The antibody covers a patch of helix, strand and loop where charged side chains lie among hydrophobic ones. The target is a flavin reductase like domain-containing protein from a Thermoproteota archaeon. Everything said here about structures and binding comes from computational prediction, not measurement.

Target: MRLPIKKFFSVVNPRMVALITSISPDGKPNAMAASWHSPLSHNPPLYGVSVSPRRATHTNITKNKVFGVNLLPFELTKSIHICGRISSLRREDKLELAKLEISEGPELGVPLISQAYVAIECEVVDSRVFGDHTWFVGRVRSVLAKDVLKGDIIDLTKVKPSLYLGSERYVTVDPESEREEVV

Starting antibody Fv: VH: EVQLVESGPALVKPTQTLTLTCSFSGFSLSSSSVDLSWIRQPPGKALEWLALIDVYKGKDYITYSSSLKTRLTISKDTSKSQVVLTMTNMDPVDTATYYCARYVFFSRGYPLAFDLWGRGTLVTVSS VL: QPVLTQPPSASGTPGQRVTISCSGSSSDFVFYNISWYQQVPGTAPKLLIYGNKYRLSGVPDRFSGSKSATSASLAISGLQSEDEADYYCAAPDYSLGLAIVFGGGTKLTVL

This is the structural model for those sequences.
């Protein structure tokens, strides 16, 4: 069937959901759930995130030029959801409500989520408006991972990623579906 | 005024099940997210964490020490302001002082820590 | 392999500054927010420092905490006889779900 164009974003899920951490002008950490983010370049190492100007995160990144990318395990989707629904303007205790601890990033002091299995510090090097969102481009300054790797990739026996499906729903992966493609 | 009090048997025989109760007062269960935890200390030895429960949200918010997970059950009785720990198949090496402690989130720096401890209760396991 | 390692003992004389280390054996240590507890013999532990460096209200300012990527320290300046106690560091470890880990403890003797 043909879908309305305005619904295009709902059929391109599931996506990795991250908590995007930032610093307010007053020095307070904030976290925003986001599924519109991606690596952009290997050399130089670049990471992008799409943020609406209506979000406090947009103001914070615009002013302080840093952000964190935090990947949380599937067991913490309730904490992720709290960060996606509650405006920081009204919920100064958003991180407390989600019981999410903050650690200081080792290179830039970017607030990072202690519960993340992967946390990335980014320093903004470019930003551009695309429609109703700003695409922030950050140079990767540190990559922190817990003991969740098997060789160069995530070990799915140790951690299950959080994927946003849409309509307040989250999914993860089936480890039994893993396969290696060989030519 | 905020207090945690441990209660339970002082003596347990090997293989028996230990039941410990933490009675808490001076804070509300219905309006806050509060984590209560059990920690033990064998005589002359280090502190060892056992279990944690969010007393407001209950069973979906329980965590156990991985090494003792099969022997531990933590539960709450909000009508009595109590958290209960059971530990099965007790052994002389389980002789320890058992503490109840409150695990809280601090808005300064966004960390968690044990801000309040009960006095502890000594449990001796002997034949 | 303990996740948090402390020296088993430390000593000082009244008025001296002593430090007690807490080192991580895991690369996850950077994610830890360290708390420090004092346990006077025969009593329950009590919180001194949370979030690596913040003193709990009512704790004397001669107690201070610090942390690097691989270790944390509790410092006691102006050592007093009542500071003779066991000291523990602790942190939540999230690598396989929440686990709370304690260091092995340090017995501080005031000479």
């Amino acid at each position: 069937m043909r879908l309305p164009i305005k619904k295009f974003f709902s059929v391109v899920n599931p996506r990795m959901v991250a908590l995007i951490t930032s610093i307010s002008p007053d020095g307070k950490p904030n976290a925003m759930a986001a599924s519109w983010h991606s690596p952009l370049s290997h050399n130089p190492p670049l990471y992008g995130v799409s943020v609406s100007p209506r979000r406090a995160t947009h103001t914070n990144i615009t002013k302080n030029k840093v952000f964190g990318v935090n990947l949380l395990p599937f067991e913490l989707t309730k904490s992720i959801h709290i960060c996606g629904r509650i405006s920081s303007l009204r919920r100064e205790d958003k991180l407390e409500l989600a019981k999410l601890e903050i650690s200081e990033g080792p290179e830039l002091g970017v607030p990072l989520i202690s519960q993340a299995y992967v946390a990335i510090e980014c320093e903004v090097v470019d930003s551009r408006v695309f429609g109703d969102h700003t695409w922030f481009v950050g140079r990767v300054r540190s990559v922190l991972a817990k003991d969740v790797l098997k060789g160069d990739i995530i070990d799915l026996t140790k951690v299950k990623p959080s994927l946003y499906l849409g309509s307040e729903r989250y999914v993860t992966v089936d480890p039994e579906s893993e396969r290696e493609e060989v030519v | 005024e905020v207090q945690l009090v441990e209660s339970g048997p002082a003596l347990v025989k090997p293989t028996q099940t230990l039941t410990l109760t933490c009675s808490f007062s001076g804070f509300s269960l219905s309006s806050s997210s509060v984590d209560l935890s059990w920690i033990r200390q064998p005589p002359g030895k280090a502190l060892e964490w056992l279990a944690l429960i969010d007393v407001y949200k209950g069973k979906d918010y329980i965590t156990y020490s991985s090494s003792l997970k099969t022997r531990l059950t933590i539960s709450k009785d909000t009508s009595k302001s109590q958290v209960v720990l059971t530990m099965t198949n007790m052994d002389p090496v389980d002789t320890a002082t058992y503490y109840c402690a409150r695990y809280v989130f601090f808005s300064r720096g966004y960390p968690l820590a044990f801000d309040l401890w009960g006095r502890g209760t000594l449990v001796t396991v002997s034949s | 392999q303990p996740v948090l390692t402390q020296p088993p003992s430390a000593s000082g004389t009244p008025g001296q500054r002593v430090t007690i280390s807490c080192s991580g054996s895991s690369s996850d240590f950077v994610f830890y927010n360290i708390s420090w507890y004092q346990q006077v013999p025969g009593t329950a532990p009590k919180l001194l420092i949370y979030g690596n460096k913040y003193r709990l209200s009512g704790v004397p300012d001669r107690f201070s905490g610090s942390k690097s990527a691989t270790s944390a320290s509790l410092a006691i300046s102006g050592l007093q006889s009542e500071d003779e106690a066991d000291y523990y560091c602790a942190a939540p470890d999230y690598s396989l779900g929440l686990a709370i880990v304690f260091g092995g403890g340090t017995k501080l003797t005031v000479l």

Numbering runs sequentially along each chain. Antibody residues are introduced by chain, and their contact partners are the target's. Each step edits the parent sequence, the best design so far, and is compared with it.

Q: Heavy-chain P111 (CDR-H3) grazes E101, while heavy-chain L112 lies against it and hydrogen-bonds through its backbone. Light-chain K53 (CDR-L2) grazes E104. What do P111T, L112Y and K53R do?

A: Predicted affinity rises, and all three enter the parent sequence. The threonine hydrogen-bonds to E101, the tyrosine keeps only the packing, and the arginine forms a salt bridge with E104. Better pairing with these glutamates may explain the gain.

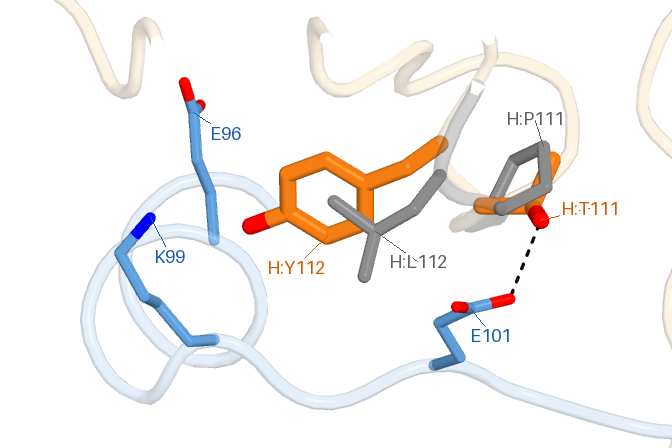
Heavy-chain L112Y and P111T near E101, with old side chains gray, new ones orange and target residues blue. In every panel, a dashed line is a polar contact in that particular model; only those that persist from model to model count as bonds in the text.

Q: Heavy-chain Y61 (CDR-H2) rests on K99, light-chain Y32 (CDR-L1) has no steady partner, and light-chain Y94 (CDR-L3) touches S114 and hydrogen-bonds to E101 and Q115. How do Y61W, Y32S and Y94D fare?

A: Predicted affinity falls sharply. The tryptophan adds K78 and the serine stays free, but the aspartate trades the tyrosine's contacts for a backbone bond to K146. Negative charge near E101 is plausibly unwelcome.

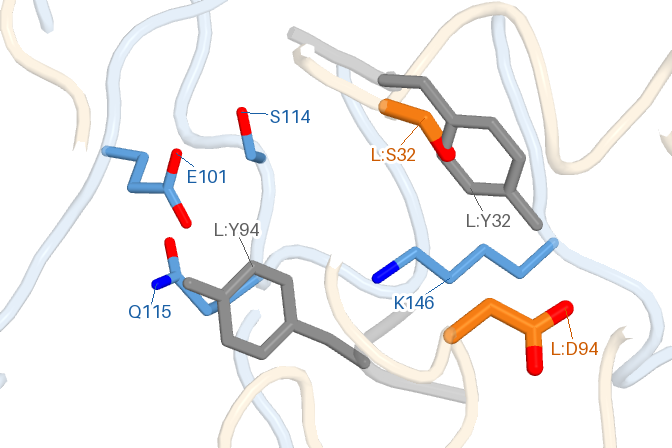
Light-chain Y94D and Y32S with E101, S114, Q115 and K146.

Q: Heavy-chain D54 (CDR-H2) salt-bridges K99, heavy-chain G109 (CDR-H3) brushes I102, and light-chain V30 (CDR-L1) sits against P106 and L144. What follows from D54W, G109M and V30Q?

A: This is a poorer predicted binder. The tryptophan touches K99 without balancing its charge, a possible cost. The methionine adds little, and the glutamine exchanges P106 for a bond to the A145 backbone.

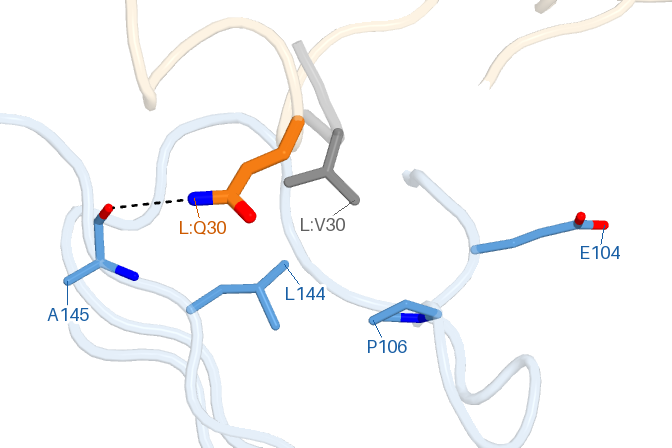
Light-chain V30Q with P106, L144 and A145.

Q: Heavy-chain S33 (CDR-H1) and F105 (CDR-H3) touch E96. Heavy-chain Y110 (CDR-H3) covers P29, L95 and I102, bonding backbone to backbone with I102. What about S33R, F105W and Y110G?

A: Predicted affinity is lower. The arginine salt-bridges E96 and the tryptophan adds L95 and L100, but glycine keeps only the backbone bond. Uncovering the hydrophobic patch probably outweighs those gains.

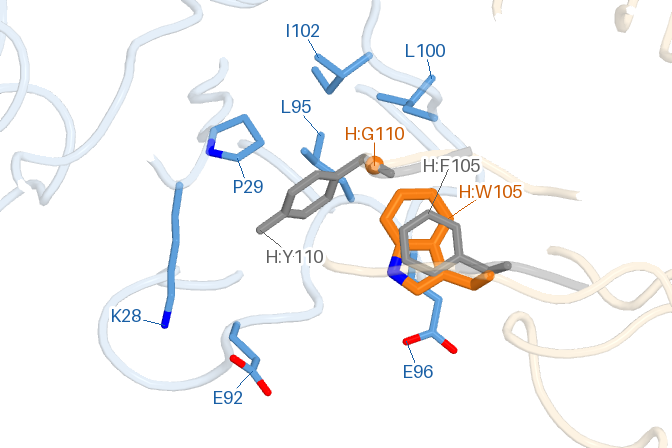
Heavy-chain Y110G and F105W with P29, L95, E96 and I102.

Q: Light-chain F31 (CDR-L1) nestles against S114, A119, L144 and K146, its backbone bonding to S103 and S114. Light-chain N33 hydrogen-bonds to E101 and the I102 backbone. What if F31K and N33F join light-chain V30I (at P106 and L144) and heavy-chain D54E (at K99)?

A: The set is predicted to be severely damaging, and no reliable binding arrangement emerges. Lysine may suit the largely nonpolar site badly, and phenylalanine cannot supply asparagine's side-chain hydrogen bonds.

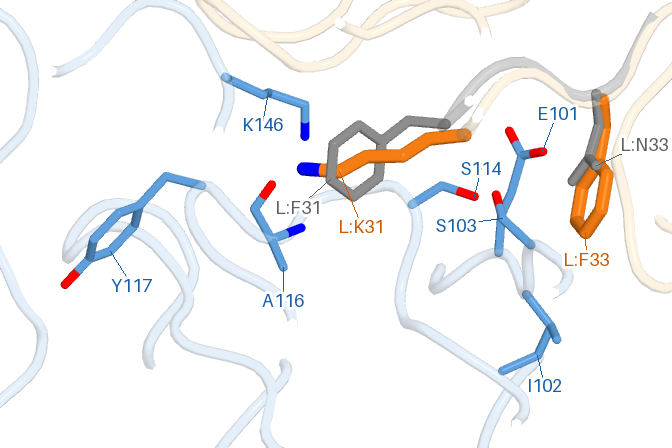
Light-chain F31K and N33F, laid onto the earlier design's pose, near E101, I102 and S114.

Q: Heavy-chain T111 bonds to E101, light-chain D28 (CDR-L1) touches K146, light-chain R53 pairs with E104, and light-chain L98 (CDR-L3) lacks a steady partner. How do T111F, D28N, R53K and L98I compare?

A: Predicted affinity falls. The phenylalanine and asparagine make only faint contact, and the lysine and isoleucine none that lasts. Losing the threonine's hydroxyl bond may contribute.

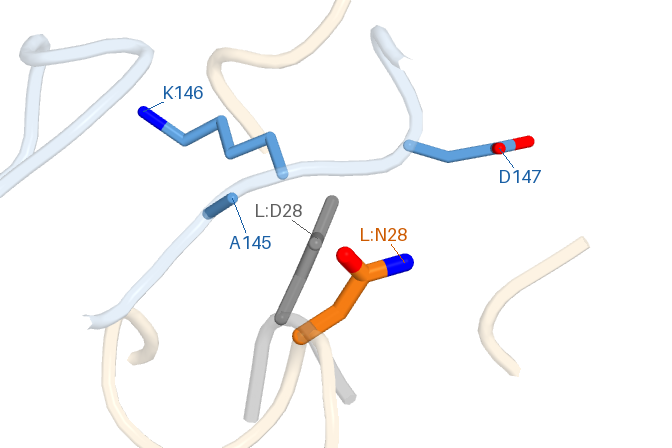
Light-chain D28N with A145, K146 and D147.

Q: Heavy-chain Y103 (CDR-H3) skims E101, light-chain S27 (CDR-L1) skims A145, and light-chain R53 holds E104. What comes of Y103W, S27P and R53S?

A: They are predicted to be tolerated, with about the same affinity, and the parent sequence stays. The proline still skims A145, while the tryptophan and serine lose contact. The E104 salt bridge therefore seems dispensable.

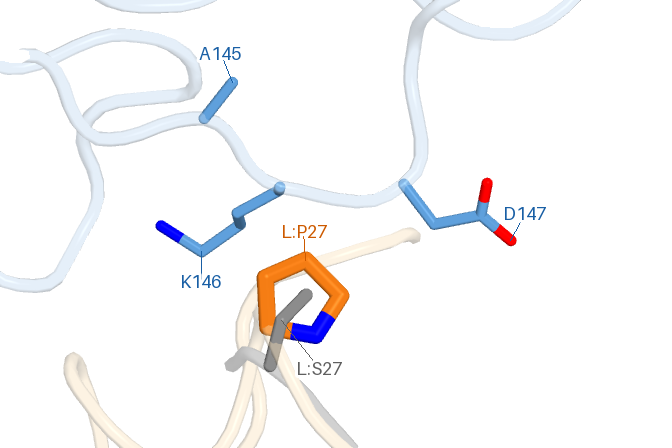
Light-chain S27P with A145, K146 and D147.

Q: Heavy-chain Y103 and Y112 and light-chain P92 (CDR-L3) all border E101, while light-chain Y94 engages E101, S114 and Q115. What happens with Y103G, Y112L, P92I and Y94R?

A: Predicted affinity is essentially unchanged, and nothing is kept. The glycine loses contact, the isoleucine remains marginal, and the arginine retains only Q115. The leucine touches K99 and backbone-bonds to E101, and heavy-chain D54 gains a bridge to K78, perhaps compensating.

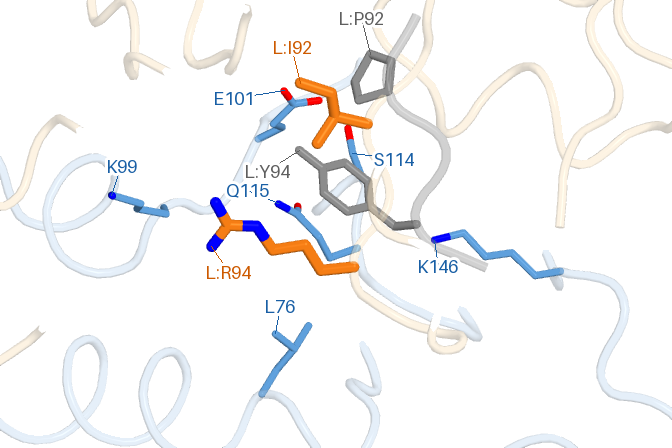
Light-chain Y94R and P92I with E101, S114 and Q115.

Q: Light-chain S27 brushes A145, light-chain F31 lies among S114, A119 and L144, and light-chain R53 bridges to E104. What do S27W, F31Y and R53Y bring?

A: The result is a poorer predicted binder. The tryptophan meets A145, and the tyrosine at 53 hydrogen-bonds to E104. The tyrosine at 31 bonds to the L144 backbone but loses K146 and the S114 bond, so its hydroxyl may shift the ring unfavorably.

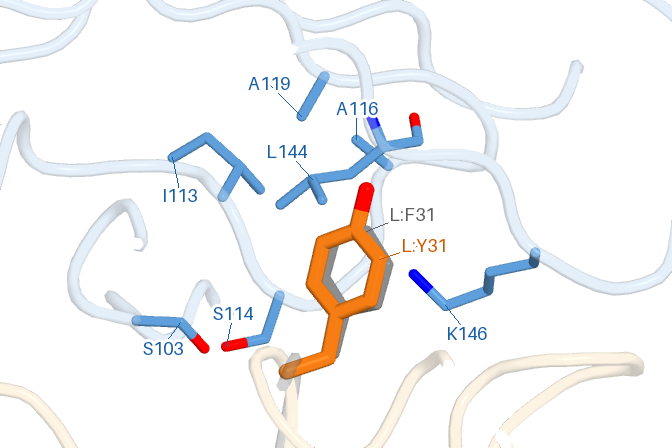
Light-chain F31Y with S114, A119, L144 and K146.

Q: Heavy-chain D35 (CDR-H1) and D54 both salt-bridge K99. Light-chain D28 touches K146, and light-chain V30 touches P106 and L144. Where do D35N, D54Y, D28A and V30A lead?

A: They are predicted to be damaging. The asparagine and tyrosine only graze K99, and the alanines give up K146 and P106. Leaving K99 without its acidic partners is a likely cause.

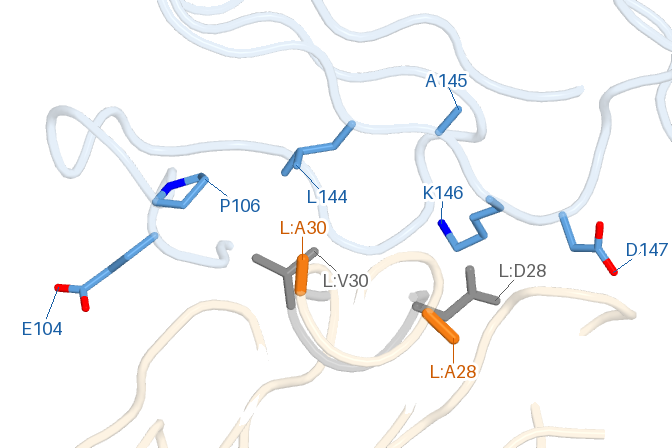
Light-chain V30A and D28A with P106, L144 and K146.

Q: Heavy-chain D54 pairs with K99, heavy-chain Y112 rests on E101, and light-chain P92 skims it. What is the effect of D54E, Y112Q and P92H?

A: Predicted affinity is lower. Yet the glutamate bridges both K78 and K99, the glutamine touches and backbone-bonds to E101, and the histidine still skims it. Light-chain F31 loses its S103 bond, but the contacts offer no clear explanation.

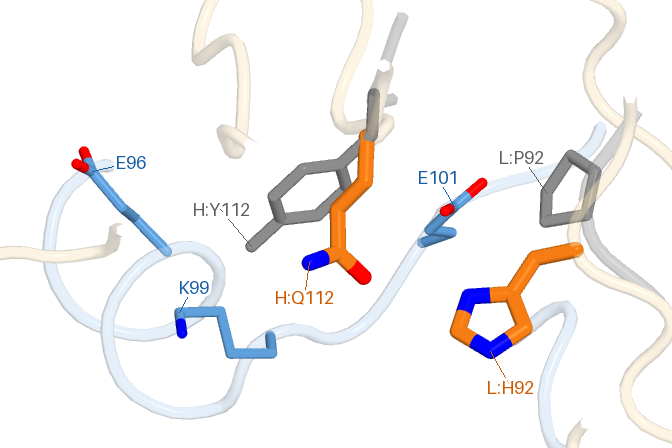
Heavy-chain Y112Q and light-chain P92H with K99 and E101.

Q: Heavy-chain S33 meets E96, heavy-chain Y103 grazes E101, heavy-chain Y110 covers P29, L95 and I102, and light-chain V30 meets P106 and L144. How do S33Y, Y103H, Y110M and V30D perform?

A: This is a far poorer predicted binder. The tyrosine adds L97, the histidine loses contact, and the methionine preserves its predecessor's partners. The aspartate loses P106 and puts charge against hydrophobic L144, a plausible penalty. Light-chain N33 also loses its E101 bond.

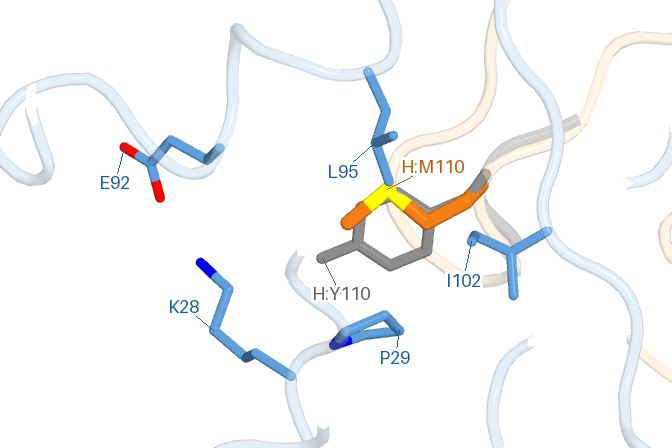
Heavy-chain Y110M with P29, L95 and I102.

Q: Heavy-chain D54, G109 and Y112 respectively bridge K99, brush I102 and lean on E101. What do D54A, G109M and Y112V change?

A: Predicted affinity falls. The valine touches and backbone-bonds to E101, and the methionine finds no steady partner. Alanine cannot salt-bridge K99, which may matter, although the earlier glutamate variant keeps that bridge and also falls short.

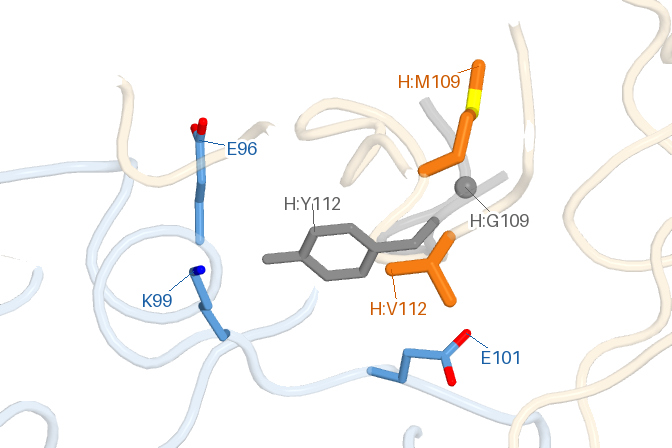
Heavy-chain Y112V and G109M with E96, K99 and E101.

Q: Heavy-chain S33 and F105 touch E96, light-chain D28 touches K146, and light-chain L96 (CDR-L3) has no steady partner. What about S33N, F105Y, D28N and L96G?

A: Together they are predicted to be advantageous, and all four enter the parent sequence. Heavy-chain N33 hydrogen-bonds to E96 and heavy-chain Y105 to the L100 backbone, while the light-chain replacements make little or no contact. Adding hydrogen bonds while preserving packing probably helps, though no edit is isolated.

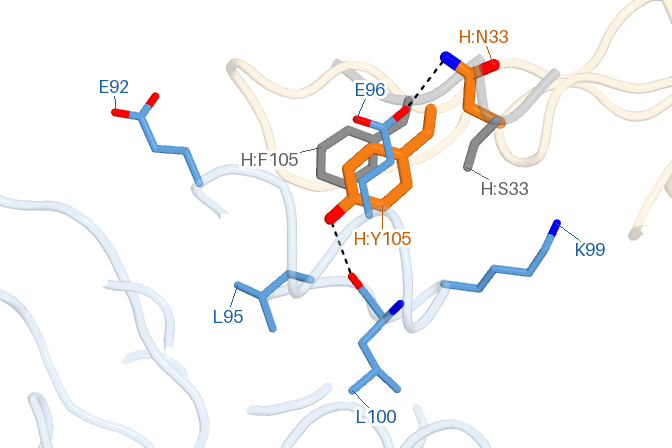
Heavy-chain F105Y and S33N with E96 and L100.

Q: Heavy-chain T111 bonds to E101, heavy-chain Y112 leans on it, and light-chain P92 grazes it. Light-chain G96 lacks steady contact. How do T111H, Y112L, P92H and G96L fare?

A: Predicted affinity is lower. The histidine at 111 touches E101 without bonding, and the one at 92 stays marginal. The heavy-chain leucine backbone-bonds to E101, and the light-chain leucine brushes K158. Again, the missing threonine bond may count.

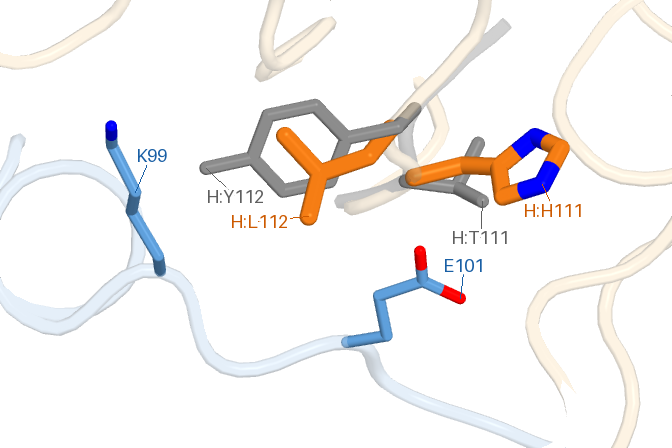
Heavy-chain Y112L and T111H with K99 and E101.

Q: Heavy-chain D35 bridges K99, heavy-chain Y105 engages E96 and L100, light-chain S27 skims A145, and light-chain F31 sits by A119 and L144. What results from D35W, Y105R, S27W and F31L?

A: The combination is predicted to be damaging. The arginine and light-chain tryptophan preserve the old contacts, but the heavy-chain tryptophan abandons K99. The leucine keeps L144 while shifting from A119 toward the target's S103 and L112. Either the lost charge or the lost ring could be responsible.

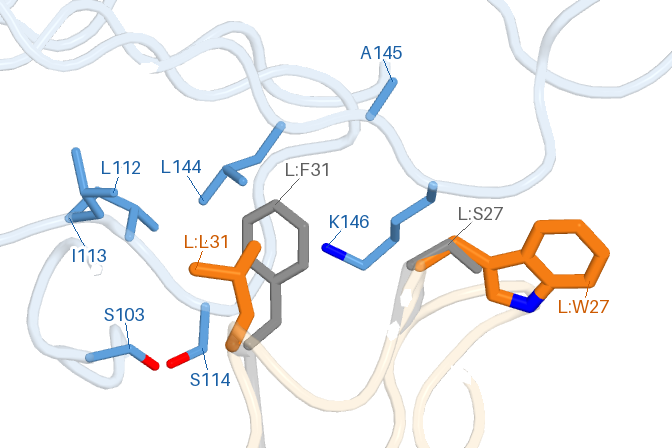
Light-chain F31L and S27W with S103, L112, L144 and A145.

Q: Heavy-chain Y105 holds E96 and L100, light-chain S27 brushes A145, and light-chain F31 and Y94 flank S114. What do Y105K, S27V, F31N and Y94N do?

A: Predicted affinity falls steeply, leaving no trustworthy arrangement to inspect. Removing several aromatic rings at once probably sacrifices too much packing.

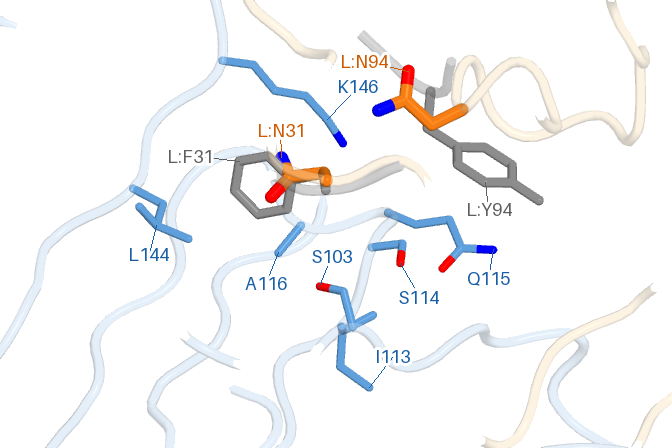
Light-chain F31N and Y94N with S114, Q115 and L144.

The best design overall is a better predicted binder than the start and has a confidently modelled interface. It carries heavy-chain S33N, F105Y, P111T and L112Y, and light-chain D28N, K53R and L96G.

Final sequence: VH: EVQLVESGPALVKPTQTLTLTCSFSGFSLSSSNVDLSWIRQPPGKALEWLALIDVYKGKDYITYSSSLKTRLTISKDTSKSQVVLTMTNMDPVDTATYYCARYVYFSRGYTYAFDLWGRGTLVTVSS VL: QPVLTQPPSASGTPGQRVTISCSGSSSNFVFYNISWYQQVPGTAPKLLIYGNRYRLSGVPDRFSGSKSATSASLAISGLQSEDEADYYCAAPDYSGGLAIVFGGGTKLTVL

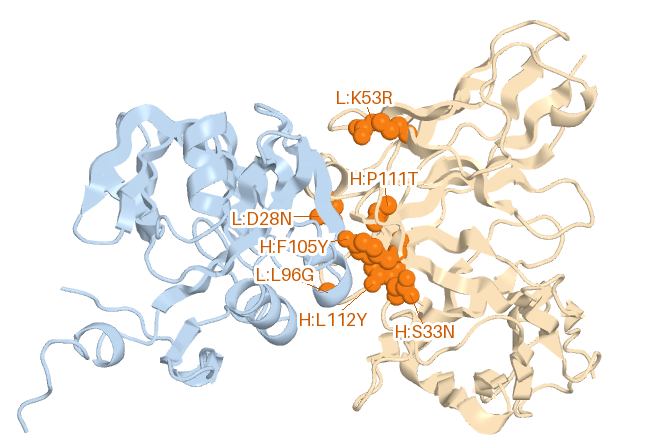
The final complex, target pale blue and binder pale orange, with side chains that differ from the start as orange spheres.

For this target, the predictions favor aspartates at heavy-chain 35 and 54 facing K99. They favor hydrogen-bonding side chains at heavy-chain 33 for E96, heavy-chain 105 for the L100 backbone, and heavy-chain 111 and light-chain 33 for E101. Hydrophobic cover comes from heavy-chain Y110 over P29, L95 and I102, and from light-chain V30 and F31 around L144. Light-chain 94 suits tyrosine, with arginine tolerated in one combination, while the E104 bridge appears optional.

Because edits come in groups, individual blame remains uncertain. Still, the predictions argue against stripping the acids from around K99, replacing the rings at heavy-chain 110 or light-chain 31, and placing aspartate at light-chain 30 or 94.